Substitutions in a nanobody against a YCII-related domain-containing protein from Bacteroidota

Target sequence: MKLLFKTANPETLKSAIIRKIEDAELKTWSILESGEVKYLKHTQQWGDKGVILLTTDTEKGALVVKVLKFPSVTEELKDFEGYYYGRFCEIIFVNFPGRFTSIERIGV

Starting nanobody, numbered sequentially along the chain: QLQLVESGGGLVQAGGSMRLSCAASGSIFDEEMGWHRQAPGKQRELVAAIAGEFPDYDDSVKGRFTISRDNTKNTVYLQMNSLKVEDTAVYYCARYRDGNLKSPYWGQGTQVTVSS

Predicted starting complex, target first:
């Protein structure tokens, strides 16, 4: 499953979210950087199971949000991804409510 | 349909090194990928998996094998060092749906033979 947040400027929104976490403004989130990629990691129970990958789709005008399960975790993604997406949506609704127009779910 | 093509297999002496490649027909940036192997008369077994930049390995290959990816080439690699005769198998690239390691999409496989 992925979420698409429709926005006029996906790269600016992605950068703003990451910066807010890096500035320690969101206490339940951290940045896990590996290679040149910055992943969002929940600092509580969901962070032990995986991370959130933010990408951009310039043609669709969207911020693309996907939960990635760590391969070592035996719990199935379908059993926890909804809670992880829910926690991410809280970031957007509370901190960036004017920065998107619609949300689309891709996949099941 | 994302297609997977493995290459790089062959014959190698024990203690040697080999690098396998898995070329995907489309973007793998947000895909969960892996390598499995099947020795003669045995079931197909997980060797290594990668989600984003986060790998995991079967205990039998830890410290000897490294999984990696190149998203610009849509390719997953398996670097195999310190090869042993028991590493002899057909190696399959896998794409996982939603982190499900038990029902992947498979490539066609590449033979790795380690001689003593």

All structures and binding effects here are computed, not measured, and may be mistaken.

1. Q: Would ordering p.Asp30Gln/p.Phe54Val/p.Asp56Phe give us a better predicted binder than the starting nanobody? A: No, a far worse one is predicted. In the parent sequence, binder Asp30 forms a salt bridge with target Lys2, Phe54 packs against target Leu32, Ser34, Tyr39, Val51 and Phe70, and Asp56 meets target Pro71 and Ser72. The variant cannot be placed reliably. Losing the charge or the large ring could be costly, but neither is tested alone.

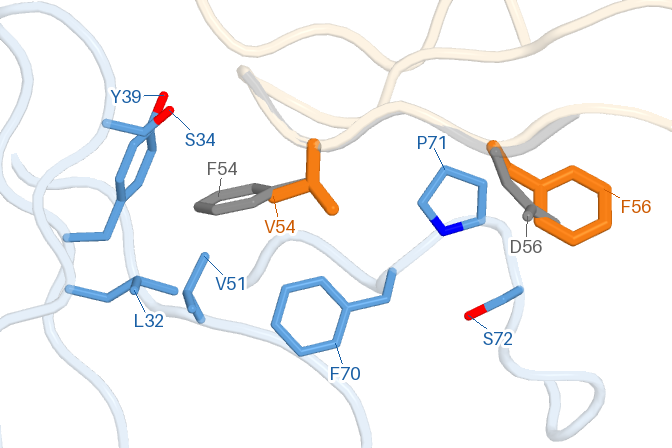
Substitutions p.Phe54Val/p.Asp56Phe overlaid on the parent pose, with old side chains gray, new ones orange, and target residues, including Tyr39, Phe70 and Pro71, blue. Throughout, dashed lines are the polar contacts of just the one model drawn; the discussion ignores those that don't recur across predictions.

2. Q: What's the binding verdict on p.Phe29Trp/p.Gly52Val/p.Phe54Ile? A: Unfavorable: much weaker predicted binding, with no dependable pose. Binder Phe29 normally rests on target Val37 and Thr55, while Gly52 grazes target Tyr39 and Leu68. Isoleucine keeps binder position 54 hydrophobic but may not reproduce the ring's broad packing, though any of the three substitutions could contribute.

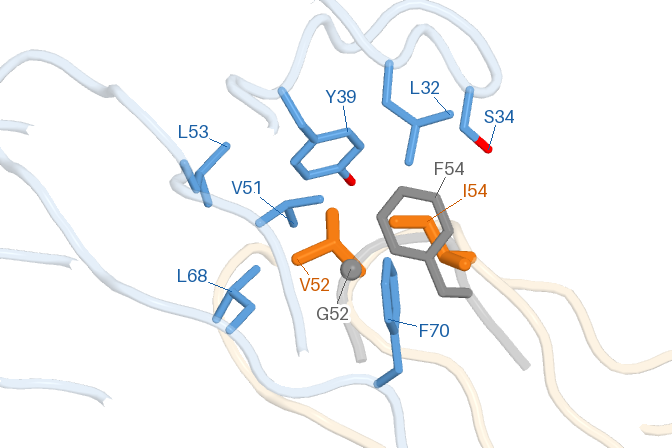
Substitutions p.Gly52Val/p.Phe54Ile beside target Tyr39, Leu68 and Phe70.

3. Q: Is p.Glu53Met/p.Asp56Thr/p.Asp98Ile likely to strengthen binding? A: No, it is predicted to weaken it greatly. Three binder acids go at once: Glu53 against target Ser34 and Tyr39, Asp56 against target Pro71 and Ser72, and Asp98, which hydrogen-bonds to the backbone of target Met1. The new pose is too uncertain to show which matters.

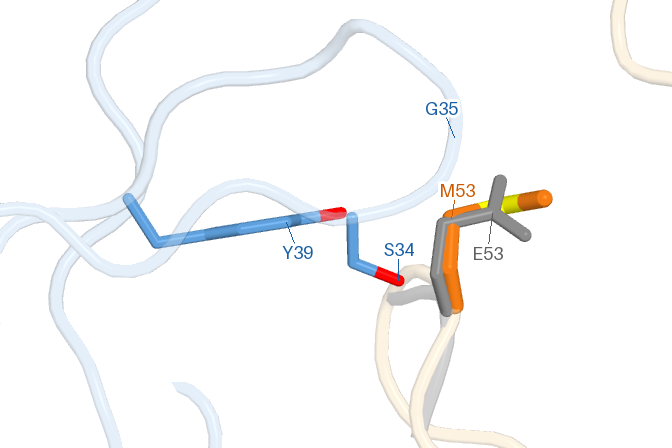
Substitution p.Glu53Met near target Ser34, Gly35 and Tyr39.

4. Q: If p.Asp98Tyr is made, would you call the result a stronger or weaker binder? A: Much weaker, by prediction. The binder gives up the aspartate that bonds to target Met1, and no credible arrangement emerges. A bulky ring may suit this part of CDR3 poorly.

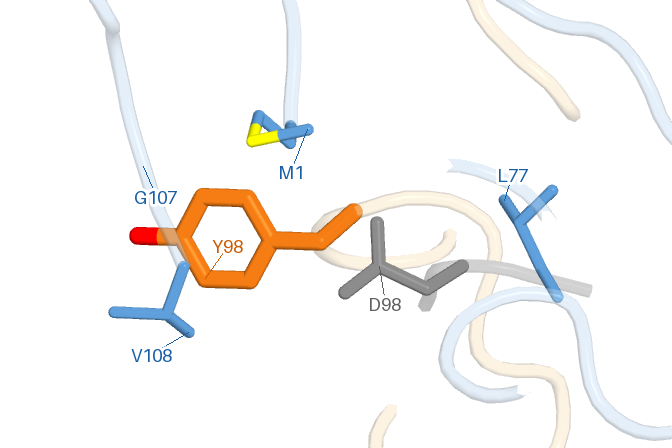
Substitution p.Asp98Tyr with target Met1, Leu77 and Val108.

5. Q: If p.Asp30Trp/p.Asp56Glu/p.Asp98Gly is the only difference from the parent sequence, does binding remain the same? A: No, predicted binding falls sharply, and the new contacts are unresolved. Tryptophan cannot replace the charge pairing of binder Asp30 with target Lys2. That is a plausible cost, though inseparable from the other two substitutions.

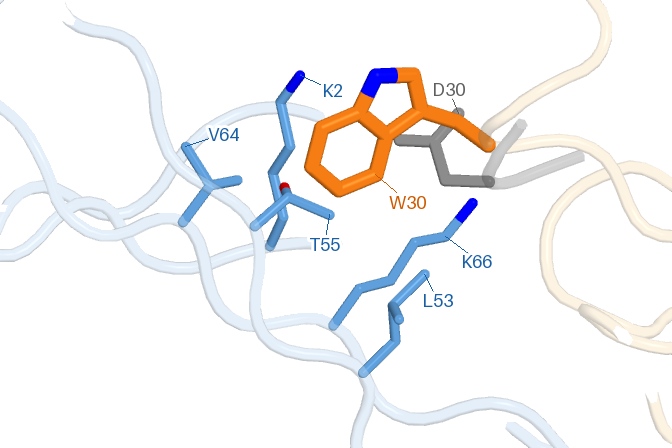
Substitution p.Asp30Trp near target Lys2 and Lys66.

6. Q: Quick sanity check on p.Phe29Gln: gain, loss, or wash? A: A predicted loss. Binder Phe29 covers target Val37 and Thr55, whereas the glutamine variant has no trustworthy placement. A flexible polar amide is probably a poorer partner for their methyl groups than an aromatic ring.

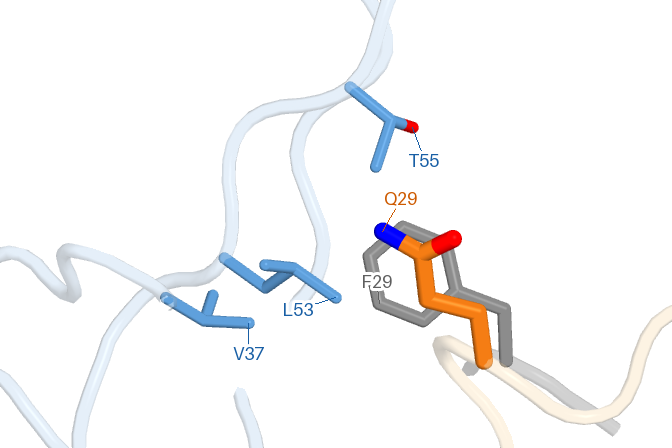
Substitution p.Phe29Gln beside target Val37, Leu53 and Thr55.

7. Q: Would ordering p.Gly52Leu/p.Asp98Tyr give us a better predicted binder? A: No, a far worse one is expected, without a reliable pose. Leucine adds bulk where binder Gly52 skims target Tyr39 and Leu68. Since p.Asp98Tyr is already very damaging alone, we learn little about the leucine.

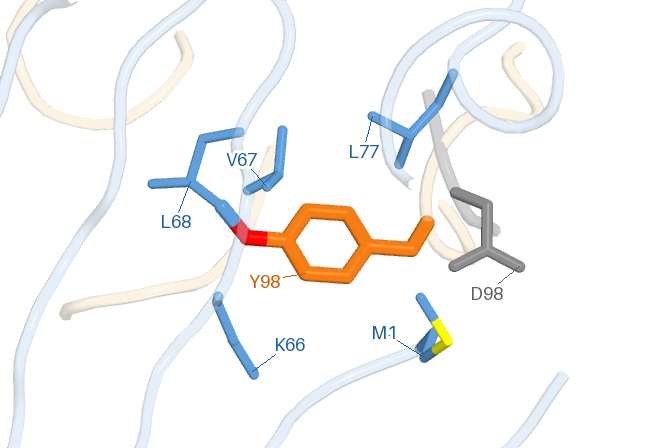
Substitution p.Asp98Tyr with target Met1, Lys66 and Leu77.

8. Q: What's the binding verdict on p.Gly52Ala? A: Unfavorable: far weaker predicted binding. Adding just a methyl group near target Tyr39 and Leu68 leaves the nanobody without a convincing placement. Glycine permits unusual backbone angles, so CDR2 shape may matter in this sequence, but its faint contacts do not explain the result.

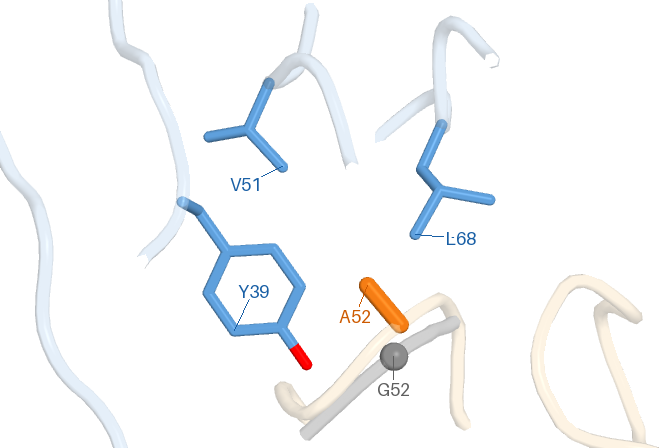
Substitution p.Gly52Ala overlaid on the parent pose, near target Tyr39 and Leu68.

9. Q: Is p.Asp30Ser/p.Glu32Gln/p.Ala51Tyr likely to strengthen binding? A: No, modelled binding is much weaker. The binder loses the acid paired with target Lys2 and another near target Lys69, while a large ring replaces the alanine against target Pro71. Lost attraction or crowding could be responsible; the pose is too uncertain to say.

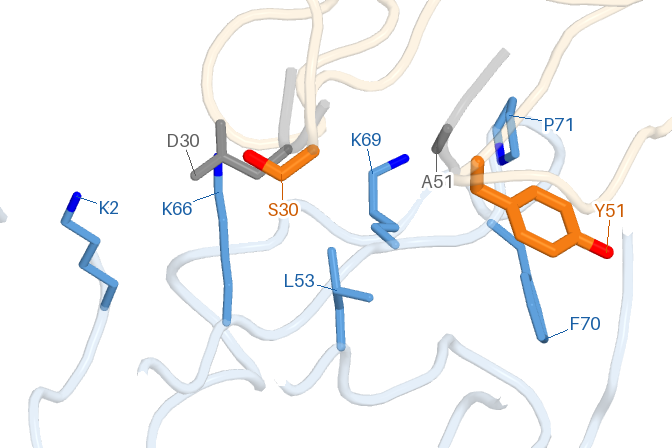
Substitutions p.Asp30Ser/p.Ala51Tyr with target Lys2, Lys66 and Pro71.

10. Q: Would you call the result of p.Asp56Tyr/p.Asp98Gly a stronger or weaker binder? A: Stronger, by prediction, and it becomes the parent sequence. Binder Tyr56 keeps the contacts with target Pro71 and Ser72 and also reaches Thr74, plausibly because a ring covers more of this loop. Binder Gly98 gives up the bond to target Met1 and has no lasting partner, but binder Asn100 now packs against and hydrogen-bonds to target Lys69. Binder Asp30 and Ala49 lose their packing against target Lys66 and Pro71, respectively. Neither substitution can be credited alone.

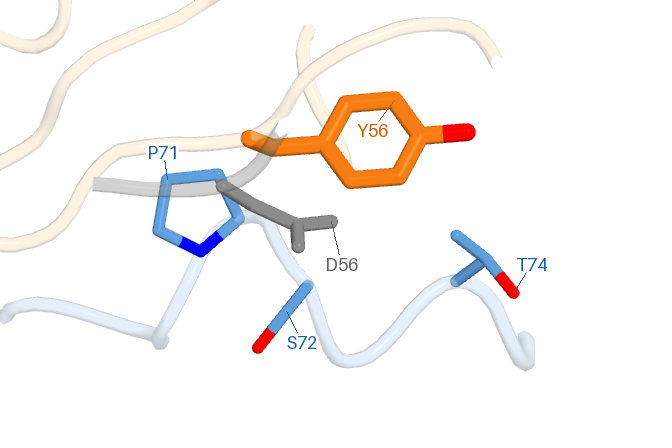
Substitution p.Asp56Tyr beside target Pro71, Ser72 and Thr74.

11. Q: If p.Gly98Tyr is the only difference from the parent sequence, does binding remain the same? A: No, it is predicted to decrease. Binder Tyr98 finds target Glu81 and binder Ala49 returns to target Pro71, but binder Asn100 loses its hold on target Lys69. Glycine, which stays, may let CDR3 settle in a way the ring prevents.

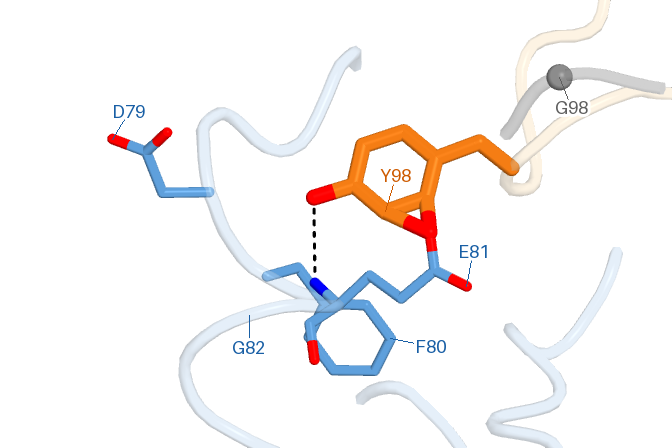
Substitution p.Gly98Tyr near target Asp79, Phe80 and Glu81.

12. Q: Quick check on p.Phe54Asn: gain, loss, or wash? A: A large predicted loss, with no dependable pose. This isolates binder Phe54. A small polar amide presumably cannot fill the mostly hydrophobic site that the ring occupies among target Leu32, Tyr39, Val51 and Phe70.

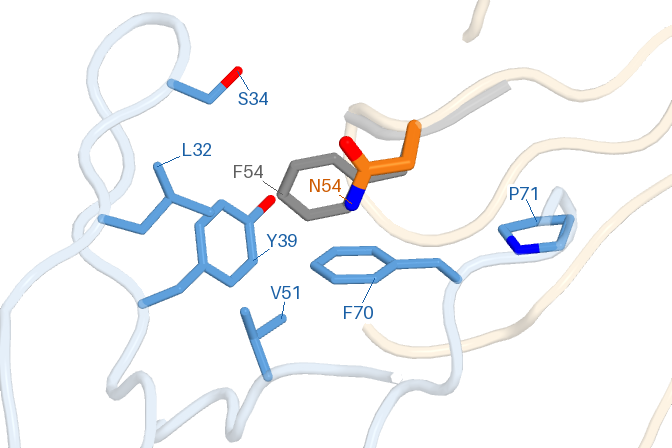
Substitution p.Phe54Asn overlaid on the parent pose, among target Leu32, Tyr39, Val51 and Phe70.

13. Q: Would ordering p.Ala51Val/p.Gly52Leu/p.Lys102Arg give us a better predicted binder? A: Yes, a better one is predicted, and all three carry forward. Binder Val51 stays against target Pro71, and Leu52 packs against target Tyr39 and Leu68, which glycine only brushed. Binder Arg102 hardly reaches target Glu76, the lysine's salt-bridge partner. Meanwhile binder Asp30 and Glu31 gain salt bridges to target Lys66, although binder Phe29 loses its packing and Glu53 its backbone hydrogen bond to target Tyr39. Added hydrophobic contact may help, but given the earlier alanine result, any benefit at position 52 may depend on the surrounding substitutions.

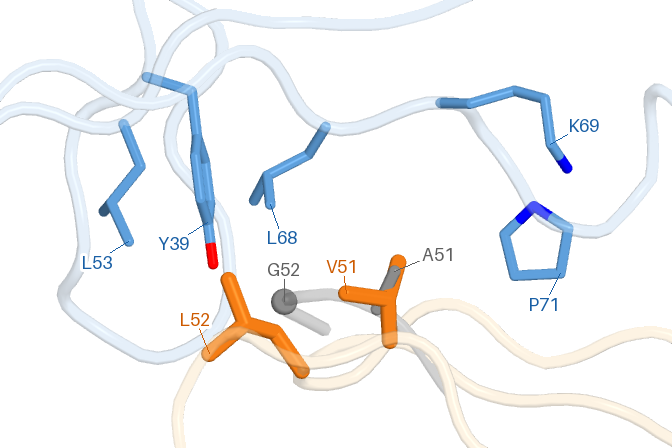
Substitutions p.Ala51Val/p.Gly52Leu beside target Tyr39, Leu68 and Pro71.

14. Q: What's the binding verdict on p.Pro55Ile? A: Favorable: stronger predicted binding, so it joins the parent sequence. Both side chains merely graze target Pro71. Binder Phe54 gains packing against target Val51, while binder Leu101 leaves target Thr74. Direct contacts do not explain the gain; releasing proline's backbone constraint may help the neighboring ring settle.

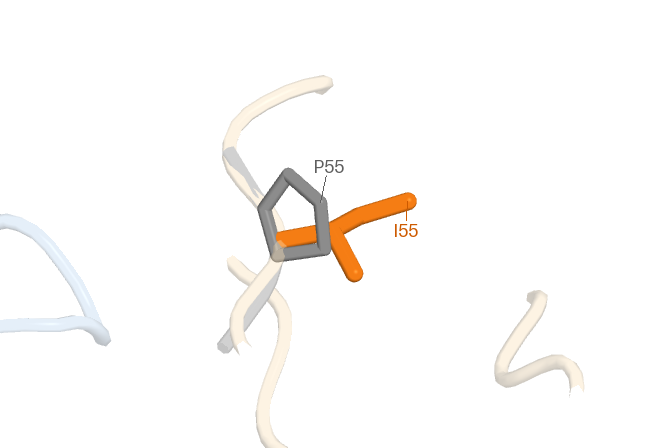
Substitution p.Pro55Ile, with no target residue close enough to draw.

15. Q: Is p.Glu31Lys likely to strengthen binding? A: No, it is predicted to weaken it severely, leaving no credible placement. Binder Glu31 forms a salt bridge with target Lys66, so reversing its charge probably turns attraction into repulsion.

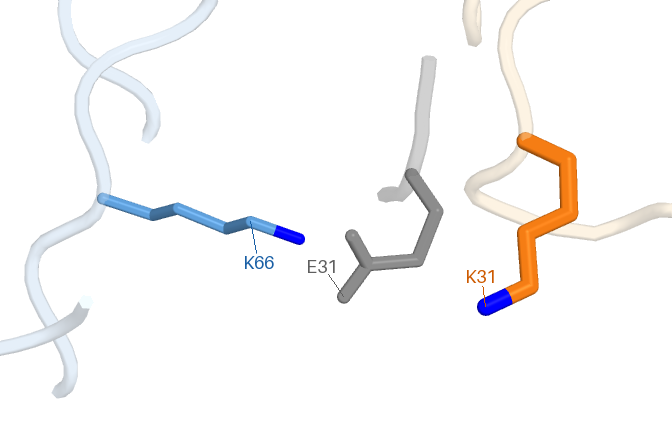
Substitution p.Glu31Lys next to target Lys66.

16. Q: Would you call the result of p.Glu31Gln/p.Glu53Phe/p.Asn100Arg a stronger or weaker binder? A: Far weaker, as modelled, with the new contacts unresolved. Glutamine lacks the charge for target Lys66, and a phenylalanine ring cannot make binder Glu53's hydrogen bonds to target Ser34 and Tyr39. Arginine may be too long where binder Asn100 bonds to the backbone of target Val73, Thr74 and Glu75. Any of these could contribute.

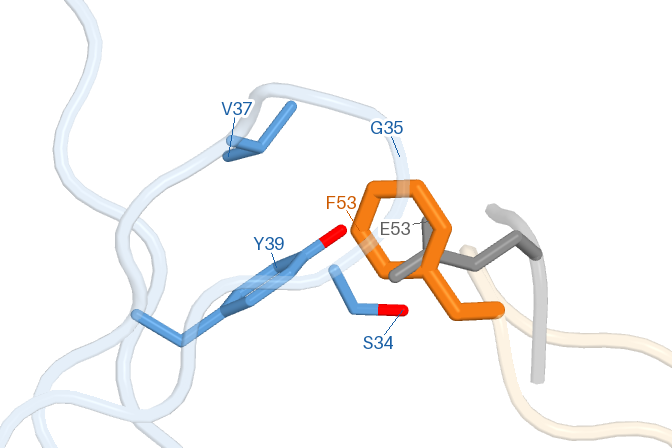
Substitution p.Glu53Phe overlaid on the parent pose, near target Ser34 and Tyr39.

17. Q: If p.Phe54Met/p.Gly99Tyr is the only difference from the parent sequence, does binding remain the same? A: No, predicted binding drops steeply. Binder Met54 keeps most of the ring's partners but trades target Leu32 for Leu68. Binder Tyr99 packs against target Lys69, Phe80 and Glu81 and bonds to the Lys69 backbone, replacing glycine's backbone bond to target Leu77. Binder Glu53 loses its hydrogen bonds to target Ser34 and Tyr39, and binder Glu32 leaves target Pro71. The new contacts apparently do not repay these losses.

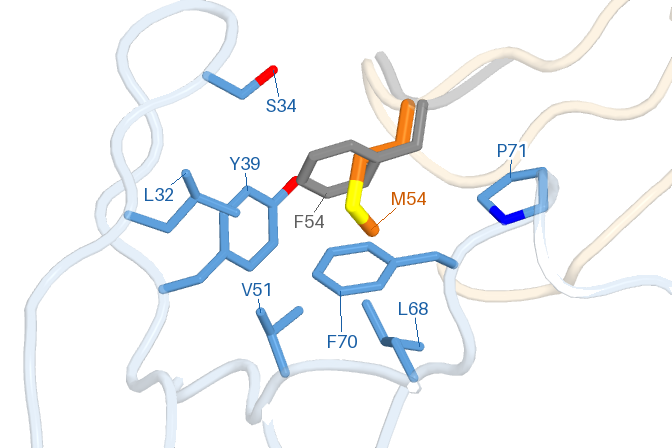
Substitution p.Phe54Met among target Leu32, Tyr39, Leu68 and Phe70.

18. Q: Quick check on p.Phe29Tyr/p.Glu32Ala/p.Arg102Asn: gain, loss, or wash? A: A predicted loss. Either ring at binder position 29 only skims target Leu53 and Thr55. Alanine removes the salt bridge to target Lys69 and the packing against Pro71, while asparagine gives up target Val108. Binder Leu101 regains target Thr74. The missing acid is a reasonable suspect, but is not isolated.

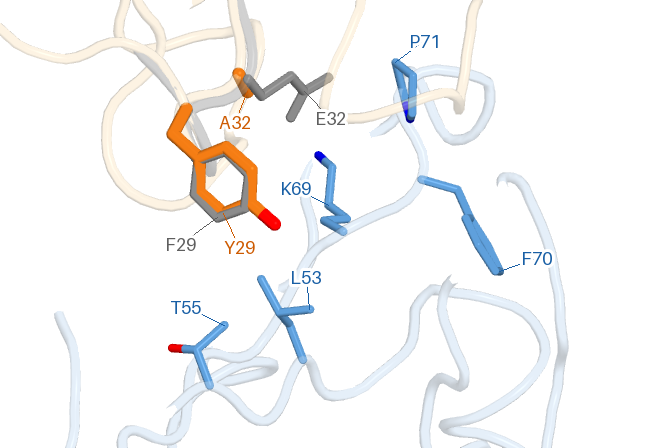
Substitutions p.Phe29Tyr/p.Glu32Ala with target Leu53, Thr55, Lys69 and Pro71.

The best design is variant 14, carrying p.Ala51Val/p.Gly52Leu/p.Pro55Ile/p.Asp56Tyr/p.Asp98Gly/p.Lys102Arg. It is predicted to bind far better than the start, with a confidently modelled interface.

Its sequence: QLQLVESGGGLVQAGGSMRLSCAASGSIFDEEMGWHRQAPGKQRELVAAIVLEFIYYDDSVKGRFTISRDNTKNTVYLQMNSLKVEDTAVYYCARYRGGNLRSPYWGQGTQVTVSS

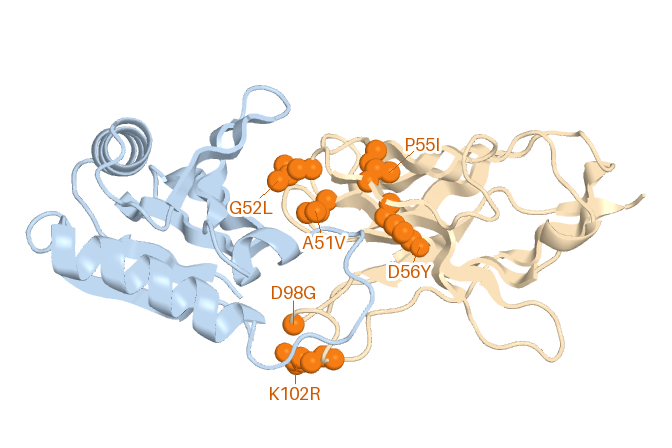
The whole final complex, with the target pale blue, the binder pale orange, and side chains that differ from the start as orange spheres.

What does this target want from a binder? The predictions favor a largely hydrophobic CDR2, with binder Phe54 seated among target Leu32, Tyr39, Val51, Phe70 and Pro71, and isoleucine over proline at 55. Binder Val51, Leu52 and Tyr56 extend the packing from target Leu68 to Thr74, though each is supported only in combination. Around this core, the favored design has acids at binder positions 30 to 32 facing target Lys2, Lys66 and Lys69, and Glu53 hydrogen-bonding to target Ser34 and Tyr39. Its CDR3 stays compact at Gly98, Gly99 and Asn100, the latter two bonding to the target's loop backbone. The predictions argue against replacing binder Phe54, a positive charge at 31, or tyrosine at 98, and, in the starting sequence, against glutamine at 29 or alanine at 52.